The target is a DUF2087 domain-containing protein from Alphaproteobacteria: MLGMQDKTIDNALLALRKQIIRAGGKGLNHVEVLLRQRGVDMPRVMPPKRQDAAKRGHMRLLVLEALIDGPKPLTGIAEYVSARRPEIDYSVAYTRCGQCLAKLRNAGRVRREGRMWRNRR

The starting antibody Fv, with its heavy chain (HC) and light chain (LC) each numbered sequentially: VH: EVQLLESGGGLVQPGGSLRLSCAASGFTSDILLMGWVRQAPGKGLEWVSSIWRDSGITYYADSVKGRFTISRDNSKNTLYLQMNSLRAEDTAVYYCAKISVQGGKRAFDYWGQGTLVTVSS VL: DIQMTQSPSSLSASVGDRVTITCRASQYISSKLNWYQQKPGKAPKLLIYSASSLQSGVPSRFSGSGSGTDFTLTISSLQPEDFATYYCQQGYTNYFTFGQGTKVEIK

Predicted structure:
């Protein structure tokens, strides 16, 4: 009933739609117009898996990066992390930055003066 | 009672400047992210600019970048928008807003009443 | 920038009707989608955050759903005070964007 070329075309359009949705590319509207004109159902696209960018190793790098242009309070370091990685909630950034700074201080990489943290190096 | 109170709107000629202020009061905790949203007469909402509390990181919509400068004075709980090189298309009601960045929101959860800026010859 | 497209642009409805408004993002935004209500001469009011979570003080007849790129605001039984303009807004990036709005009018 359905030709192999029609099914191949529809599957290619659905694959392109999925790719654009997951990667954030251009042309989603055009692809969906074509699918609608062809009478193809457009399923919900599941989001891609995301690595947790707040892993402790990555957190150390982000915290040190935040201090490159000068000292900051913990709140400012957490803002930098949340701004650099919008997927990391501020409350998570705050807790993880605090834990990270304590470890960096114990290792001699940062120091604290009052509320301000600074890179020793 | 939580309040955001804008001031500084008015009539200005093209090429002119205005400075908007927004006084925040009644908040029980520090406001982490604040911003400006504008609405031209009969039109929709347009985000203009945002500023973080402690890091000083700022963001601007392309339509205002290079002409507008957002700033804040945390000791006065006051947000500012310096608007230079004003154009007719900048005519709008300007809202001050708190932007929640906790609990997964990233939403404009408190708004001022707005202040009208009219740019006409 | 992430474009947010609302449908319909306007609608007419009667008190008691079920109203559905859709919002589509030009790219993946997870569940970082918020809904606002605005009445003439007033500031917008946050209704729904994170696609489906009801803001404090908002009546339970409002609900939101969706994830990824396609989102829906539903008013289960329209009340006289619900005639307003509704906006979606993505919070996925630091460059926030709003939909163009959907005006809900009395039929």
């Amino acid at each position: 009933m359905l030709g192999m070329q029609d099914k191949t075309i529809d599957n290619a359009l659905l694959a392109l739609r999925k790719q654009i949705i997951r990667a954030g590319g251009k042309g989603l509207n055009h692809v969906e117009v074509l699918l609608r004109q062809r009478g193809v159902d457009m399923p919900r696209v599941m989001p891609p898996k995301r690595q947790d960018a707040a892993k402790r190793g990555h957190m150390r790098l982000l915290v040190l990066e935040a201090l490159i242009d000068g000292p900051k309070p913990l709140t400012g370091i957490a803002e930098y992390v949340s701004a650099r990685r919008p997927e990391i909630d501020y409350s998570v950034a705050y807790t993880r930055c605090g834990q990270c700074l304590a470890k960096l201080r114990n290792a001699g990489r940062v120091r604290r003066e009052g509320r301000m943290w600074r890179n020793r190096r | 009672e939580v309040q955001l109170l804008e001031s500084g709107g008015g009539l200005v000629q093209p090429g002119g400047s205005l400075r908007l202020s927004c006084a925040a009061s009644g908040f029980t905790s520090d406001i982490l992210l604040m911003g400006w949203v504008r609405q031209a007469p009969g039109k929709g909402l347009e985000w203009v600019s945002s500023i973080w509390r402690d890091s000083g990181i700022t963001y601007y919509a392309d339509s205002v970048k290079g002409r507008f400068t957002i700033s804040r004075d945390n000791s006065k709980n006051t947000l500012y928008l310096q608007m230079n090189s004003l154009r007719a298309e900048d005519t709008a009601v300007y809202y001050c807003a708190k932007i929640s960045v906790q609990g997964g929101k990233r939403a404009f959860d408190y708004w001022g009443q707005g202040t009208l800026v009219t740019v006409s010859s | 920038d992430i474009q947010m497209t609302q449908s319909p642009s306007s609608l007419s409805a009667s008190v008691g009707d079920r109203v559905t408004i859709t919002c589509r993002a030009s790219q993946y935004i997870s569940s970082k989608l918020n809904w606002y209500q605005q009445k003439p001469g007033k500031a917008p009011k946050l209704l729904i955050y994170s696609a489906s979570s009801l803001q404090s003080g908002v009546p339970s007849r409002f609900s939101g759903s969706g994830s990824g790129t396609d989102f829906t605001l539903t008013i289960s039984s329209l009340q006289p005070e619900d005639f307003a303009t509704y906006y979606c807004q993505q919070g996925y990036t630091n460059y926030f964007t709003f939909g163009q709005g959907t005006k809900v009018e009395i039929k």

All structures and binding effects here come from computation, not measurement.

## Mutant 1: HC position 54

We begin with HC aspartate 54 to lysine, in CDR-H2. The aspartate rests against target Pro73 and Thr75, hydrogen-bonds to Thr75, and makes a backbone hydrogen bond with Glu79, whose negative charge lies near its own. Predicted verdict: a large loss.

The mutant cannot be placed reliably on the target. Lysine looks attractive on charge alone, but the short aspartate's fit and hydrogen bonding probably matter more. The starting design remains the baseline, our best design so far.

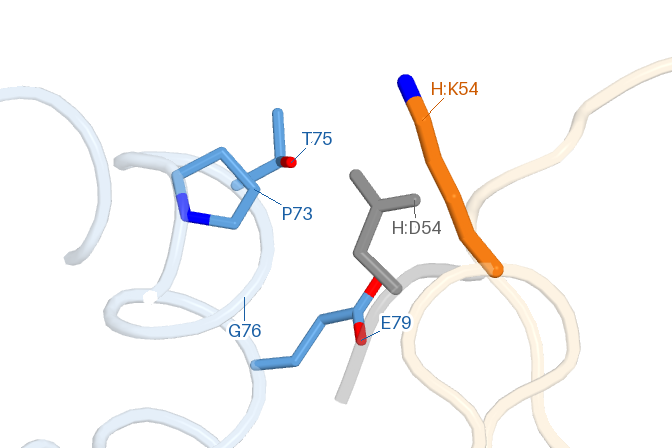
HC aspartate 54 to lysine, with the old side chain gray, the new one orange, and target Pro73, Thr75, Gly76 and Glu79 blue. Throughout, dashed lines are the polar contacts of just the one model drawn; the text follows the consensus of the predictions, so the two can differ.

## Mutant 2: HC position 32

HC leucine 32 to methionine replaces a CDR-H1 side chain that lies against target Tyr90. In this mutant, predicted binding is weaker than in the baseline.

Methionine leans on target Glu79 instead. HC Val101 loses its backbone hydrogen bond with target Tyr90, and HC Gln102 loses its contacts with Tyr90 and Ser91. The longer side chain may unsettle neighboring CDR-H3, and we keep leucine.

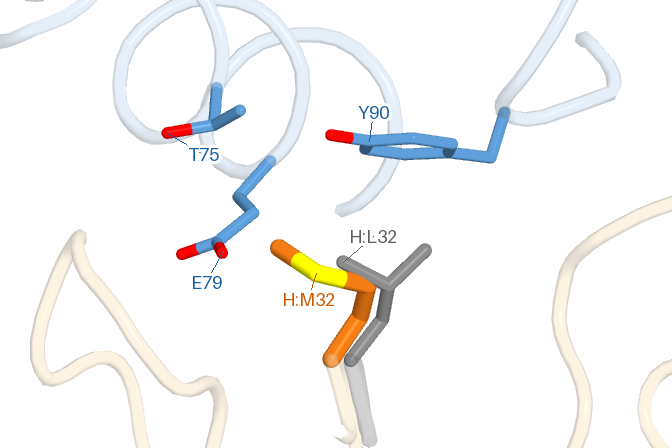
HC leucine 32 to methionine, with target Thr75, Glu79 and Tyr90.

## Mutant 3: HC position 55 and LC position 92

Two mutations come together: HC serine 55 to lysine and LC tyrosine 92 to valine. The serine hydrogen-bonds to target Glu79 through backbone and side chain, while the tyrosine, in CDR-L3, only grazes target Pro86. The predicted outcome is a steep decline.

No dependable binding arrangement emerges, and neither mutation stays. Losing serine's compact grip on Glu79 is a plausible cause, but the two effects cannot be separated.

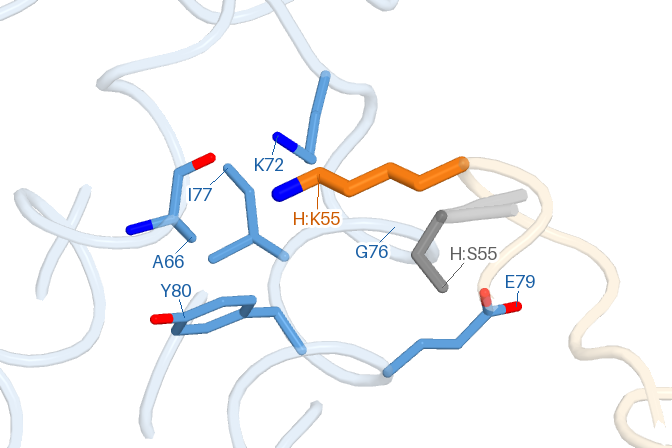
HC serine 55 to lysine, overlaid on the baseline's pose, with target Lys72, Gly76, Glu79 and Tyr80 among the residues drawn.

## Mutant 4: HC positions 32 and 59

Next come HC leucine 32 to glutamate and HC tyrosine 59 to phenylalanine. The leucine contacts target Tyr90, and the tyrosine, in CDR-H2, brushes target Ala83. This form is predicted to perform far worse than the baseline.

Its position on the target is uncertain, and the baseline stands. Glutamate may be unwelcome so near target Glu79, though this pair does not isolate it.

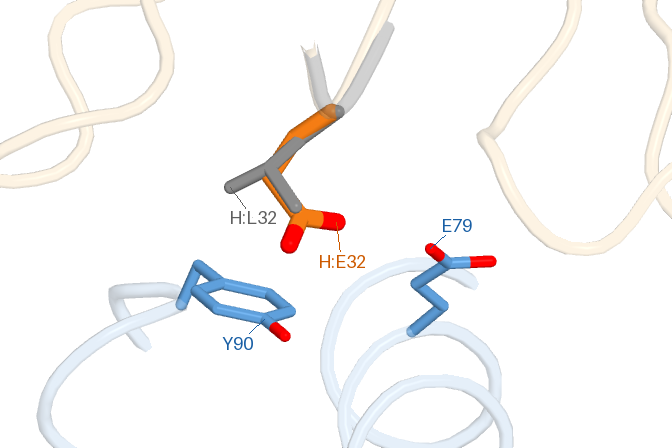
HC leucine 32 to glutamate, overlaid on the baseline's pose, with target Glu79 and Tyr90.

## Mutant 5: LC position 92

Consider LC tyrosine 92 to serine, replacing the ring that grazes target Pro86. With this mutation, binding is expected to improve.

Serine touches Pro86 just as lightly, so the contacts do not explain the gain. This mutant becomes the baseline.

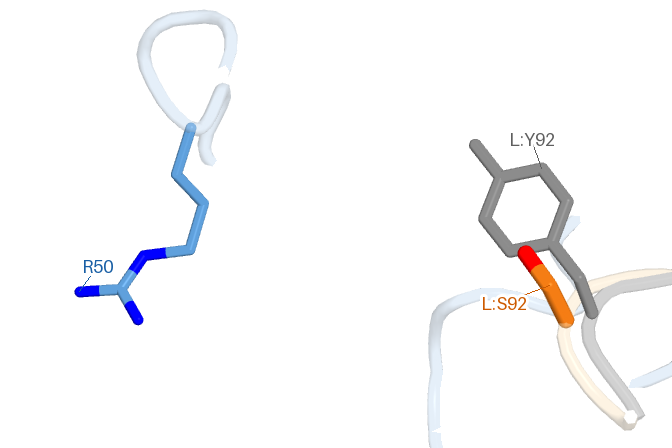
LC tyrosine 92 to serine, with target Arg50.

## Mutant 6: HC position 102 and LC position 93

HC glutamine 102 to glycine is paired with LC threonine 93 to glycine. The glutamine, in CDR-H3, lies against target Tyr90, while the threonine has no stable target contact. Predicted verdict: a gain.

HC Gly102 skims target Asp89, Tyr90 and Ser91, and LC Gly93 skims Pro86. HC Asp54 gains contact with target Pro73, although HC Val101 loses its backbone hydrogen bond with Tyr90. Glycine's flexibility may let the loops settle better, but neither mutation can be credited alone. Both enter the baseline.

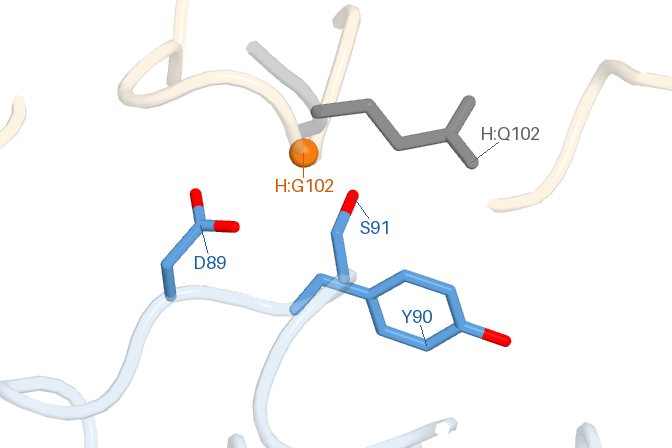
HC glutamine 102 to glycine, with target Asp89, Tyr90 and Ser91.

## Mutant 7: HC position 105

HC lysine 105 to asparagine removes a CDR-H3 positive charge that just reaches target Asp89. Modelled binding is weaker than in the baseline.

Asparagine makes no lasting contact. Opposite charges attract even without close packing, which may explain lysine's value, and it stays.

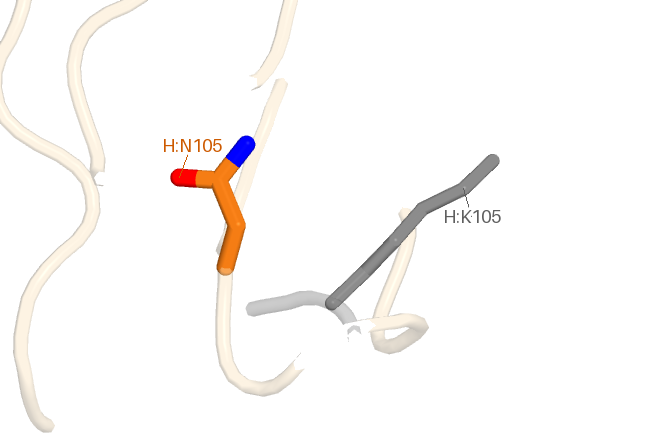
HC lysine 105 to asparagine, with no target residue near enough to draw.

## Mutant 8: HC position 30

We turn to HC aspartate 30 to asparagine, at a CDR-H1 position with no persistent target contact. The predicted outcome is essentially no change.

Asparagine also stays clear of the target, so this charge seems to matter little. The baseline keeps aspartate.

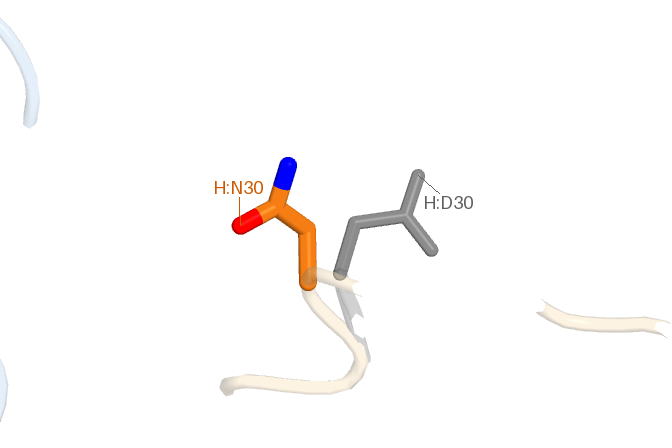
HC aspartate 30 to asparagine, with no target residue in drawing range.

## Mutant 9: HC positions 104 and 106

HC glycine 104 to alanine accompanies HC arginine 106 to tyrosine, both in CDR-H3. The glycine backbone hydrogen-bonds to target Asp89, and the arginine rests against target Pro86. This form is predicted to perform worse than the baseline.

HC Ala104 has no regular contact, and HC Tyr106 only brushes target Ser82. The lost hydrogen bond, the lost positive charge, or both could be responsible. Neither mutation is kept.

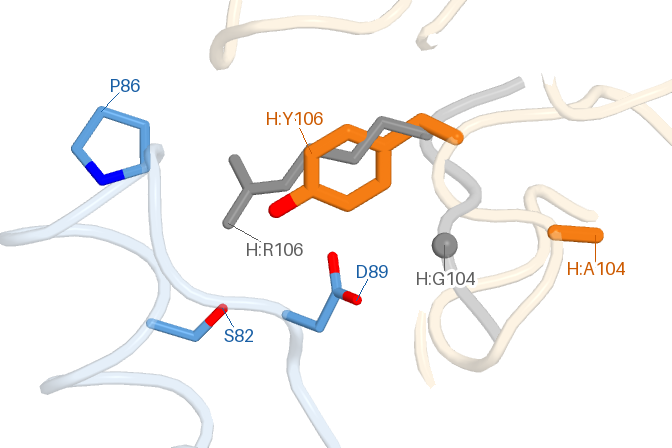
HC glycine 104 to alanine and HC arginine 106 to tyrosine, with target Ser82, Pro86 and Asp89.

## Mutant 10: HC position 103

Take HC glycine 103 to isoleucine, at another residue whose backbone hydrogen-bonds to target Asp89. With this mutation, binding is expected to suffer.

The bond gives way to a faint touch. A branched side chain restricts backbone angles and probably keeps the loop from turning toward Asp89. Glycine stays.

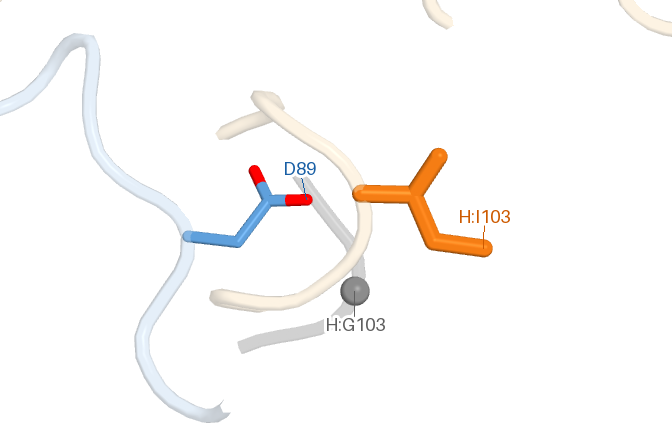
HC glycine 103 to isoleucine, with target Asp89.

## Mutant 11: HC position 59

HC tyrosine 59 to phenylalanine now appears alone, removing the hydroxyl from the ring that brushes target Ala83. Predicted verdict: a gain.

Phenylalanine settles firmly against Ala83. A wholly nonpolar ring probably suits alanine's methyl group better, and the mutation joins the baseline. In hindsight, glutamate is the likelier culprit in mutant 4.

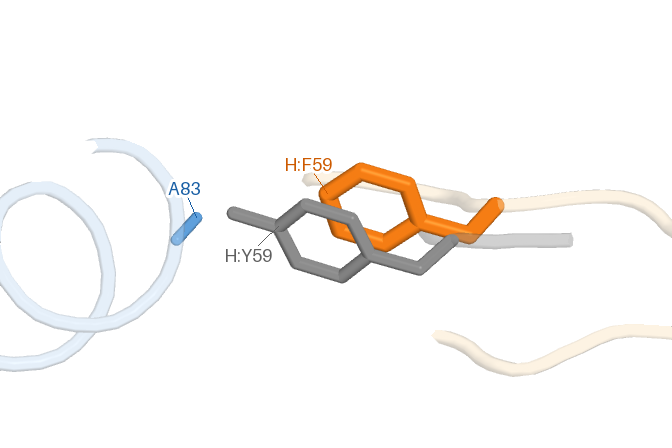
HC tyrosine 59 to phenylalanine, with target Ala83.

## Mutant 12: LC positions 92 and 95

LC serine 92 to tyrosine is combined with LC tyrosine 95 to isoleucine. The serine grazes target Pro86, and Tyr95 has no sustained contact. Predicted binding is about as strong as in the baseline.

LC Tyr92 also grazes Pro86, and LC Ile95 stays off the target. HC Asp54 gains packing against target Thr75, while HC Arg106 loses a hydrogen bond to the backbone of target Ser82. These shifts may offset each other, and the baseline holds.

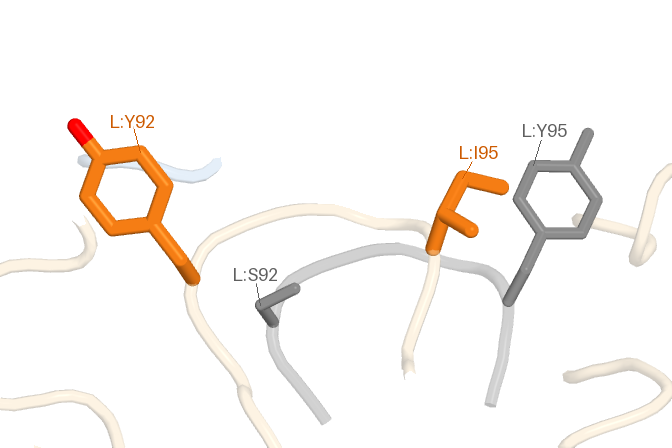
LC serine 92 to tyrosine and LC tyrosine 95 to isoleucine, with no target residue near enough to draw.

## Mutant 13: LC position 92

LC serine 92 to tyrosine is now made alone, again replacing the light contact with target Pro86. The predicted outcome is no appreciable change.

Tyrosine makes no consistent contact. We keep serine, but its advantage in mutant 5 does not reappear, so it may depend on the surrounding sequence.

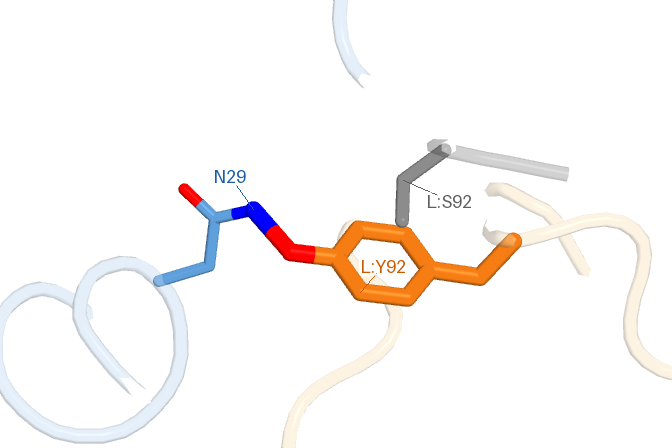
LC serine 92 to tyrosine, with target Asn29.

## Mutant 14: HC position 52 and LC position 92

Here HC tryptophan 52 to tyrosine joins LC serine 92 to valine. The tryptophan, in CDR-H2, spans target Glu79, Ser82 and Tyr90, while the serine skims Pro86. This form is predicted to perform far worse than the baseline.

HC Tyr52 contacts target Glu79 and Ala83 instead, and LC Val92 still skims Pro86. Hydrogen bonds vanish between HC Gly103 and target Ser91 and between HC Arg106 and target Ser82, as does LC Asn94's packing against Pro86. HC Asp54 gains packing against target Thr75, but LC Arg24 approaches the like-charged target Arg36.

The smaller ring probably cannot bridge the same surface. However, valine also appears in mutant 3 and cannot be cleared. Both mutations are dropped.

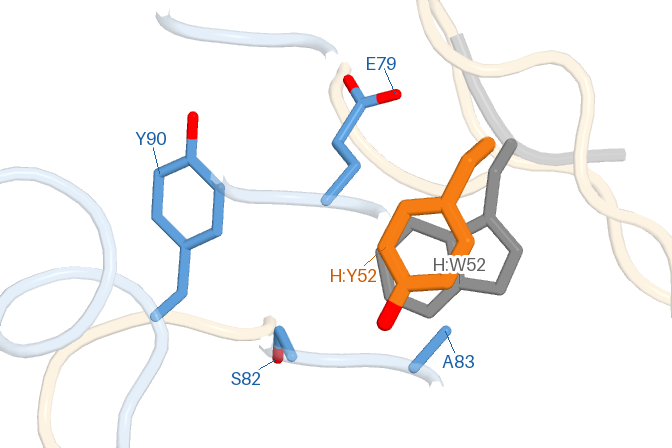
HC tryptophan 52 to tyrosine, with target Glu79, Ser82, Ala83 and Tyr90.

## Mutant 15: HC position 53

Consider HC arginine 53 to lysine, at a CDR-H2 residue that lightly touches target Glu79. Binding is expected to be largely unaffected.

Lysine keeps that touch and the positive charge, which may be all this position needs. HC Arg106 loses its bond to target Ser82 at no evident cost. The baseline retains arginine.

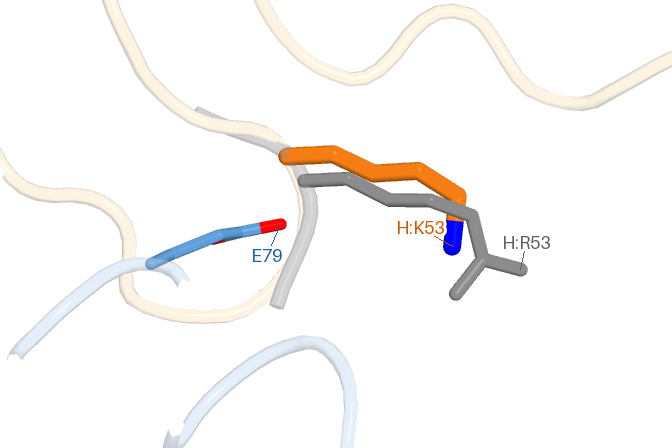
HC arginine 53 to lysine, with target Glu79.

## Mutant 16: HC position 106

HC arginine 106 to glycine removes the side chain of a residue that hydrogen-bonds to the backbone of target Ser82. Predicted verdict: a loss.

Glycine makes no stable contact. HC Lys105 gains a hydrogen bond to the backbone of target Pro86, but HC Gly103 and Gly104 lose their bonds to target Asp89, and Gly103 also releases Ser91. Since mutants 12 and 15 tolerate losing the Ser82 bond, arginine probably matters more for its charge or its support of the loop. It stays.

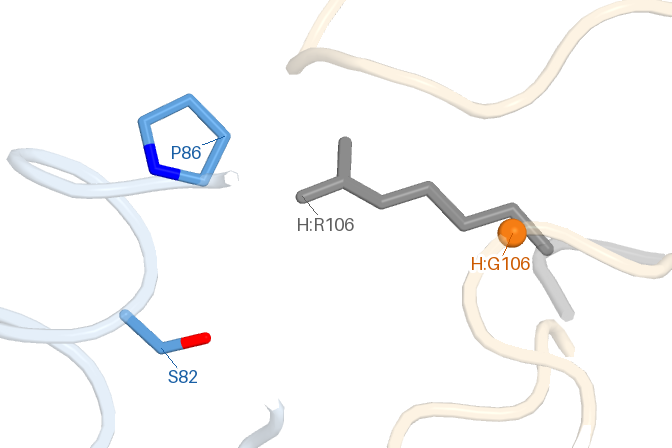
HC arginine 106 to glycine, with target Ser82 and Pro86.

## Mutant 17: HC position 32

HC leucine 32 to alanine shortens the side chain resting on target Tyr90. Predicted binding is about level with the baseline.

Alanine only brushes target Glu79. HC Asp54 gains packing against target Thr75, and LC Arg24 nears target Arg36. Leucine stays, although its contact seems dispensable, and the trouble with methionine and glutamate more likely reflects what they add.

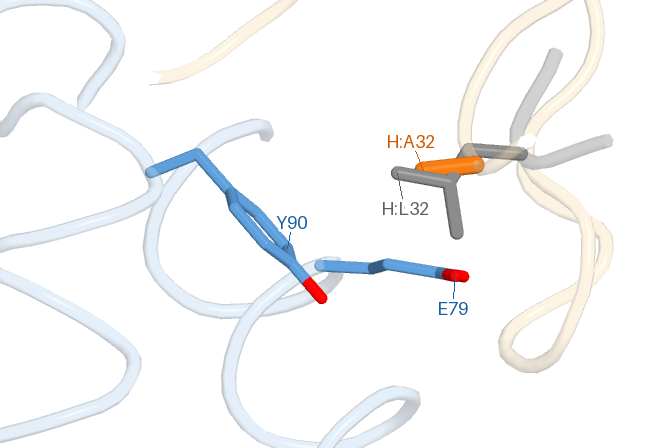
HC leucine 32 to alanine, with target Glu79 and Tyr90.

## What the predictions favor

The best design is mutant 11, which carries HC glutamine 102 to glycine, HC tyrosine 59 to phenylalanine, LC tyrosine 92 to serine and LC threonine 93 to glycine. It is predicted to bind far better than the starting design, with a confidently modelled interface.

Final sequence: VH: EVQLLESGGGLVQPGGSLRLSCAASGFTSDILLMGWVRQAPGKGLEWVSSIWRDSGITFYADSVKGRFTISRDNSKNTLYLQMNSLRAEDTAVYYCAKISVGGGKRAFDYWGQGTLVTVSS VL: DIQMTQSPSSLSASVGDRVTITCRASQYISSKLNWYQQKPGKAPKLLIYSASSLQSGVPSRFSGSGSGTDFTLTISSLQPEDFATYYCQQGSGNYFTFGQGTKVEIK

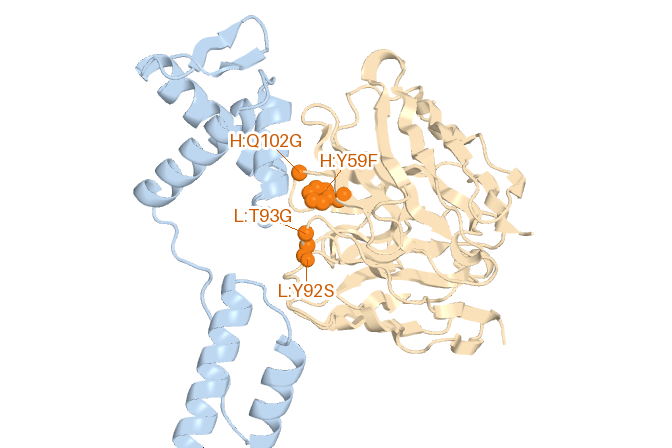
The final complex, with the target pale blue, the binder pale orange, and side chains that differ from the start as orange spheres.

Along the target helices holding Thr75 through Ala83, the predictions favor short hydrogen-bonding residues beside nonpolar ones. HC Asp54 and Ser55 bond to Thr75 and Glu79, HC Trp52 bridges Glu79, Ser82 and Tyr90, and HC Ile57 and Phe59 cover Ala83.

Around target Asp89, Tyr90 and Ser91, they favor a glycine-rich, positive CDR-H3. HC Gly103 and Gly104 supply backbone hydrogen bonds, Val101 rests on Tyr90, and Lys105 and Arg106 are worth keeping. LC Asn94 completes the interface at target Ala83 and Pro86.

The predictions argue against lysine at HC 54, methionine at HC 32, bulk at HC 103, and replacing the positive side chains at HC 105 or 106 with neutral ones. Lysine at HC 55, glutamate at HC 32, tyrosine at HC 52 and valine at LC 92 are also suspect, though each appears only alongside another mutation.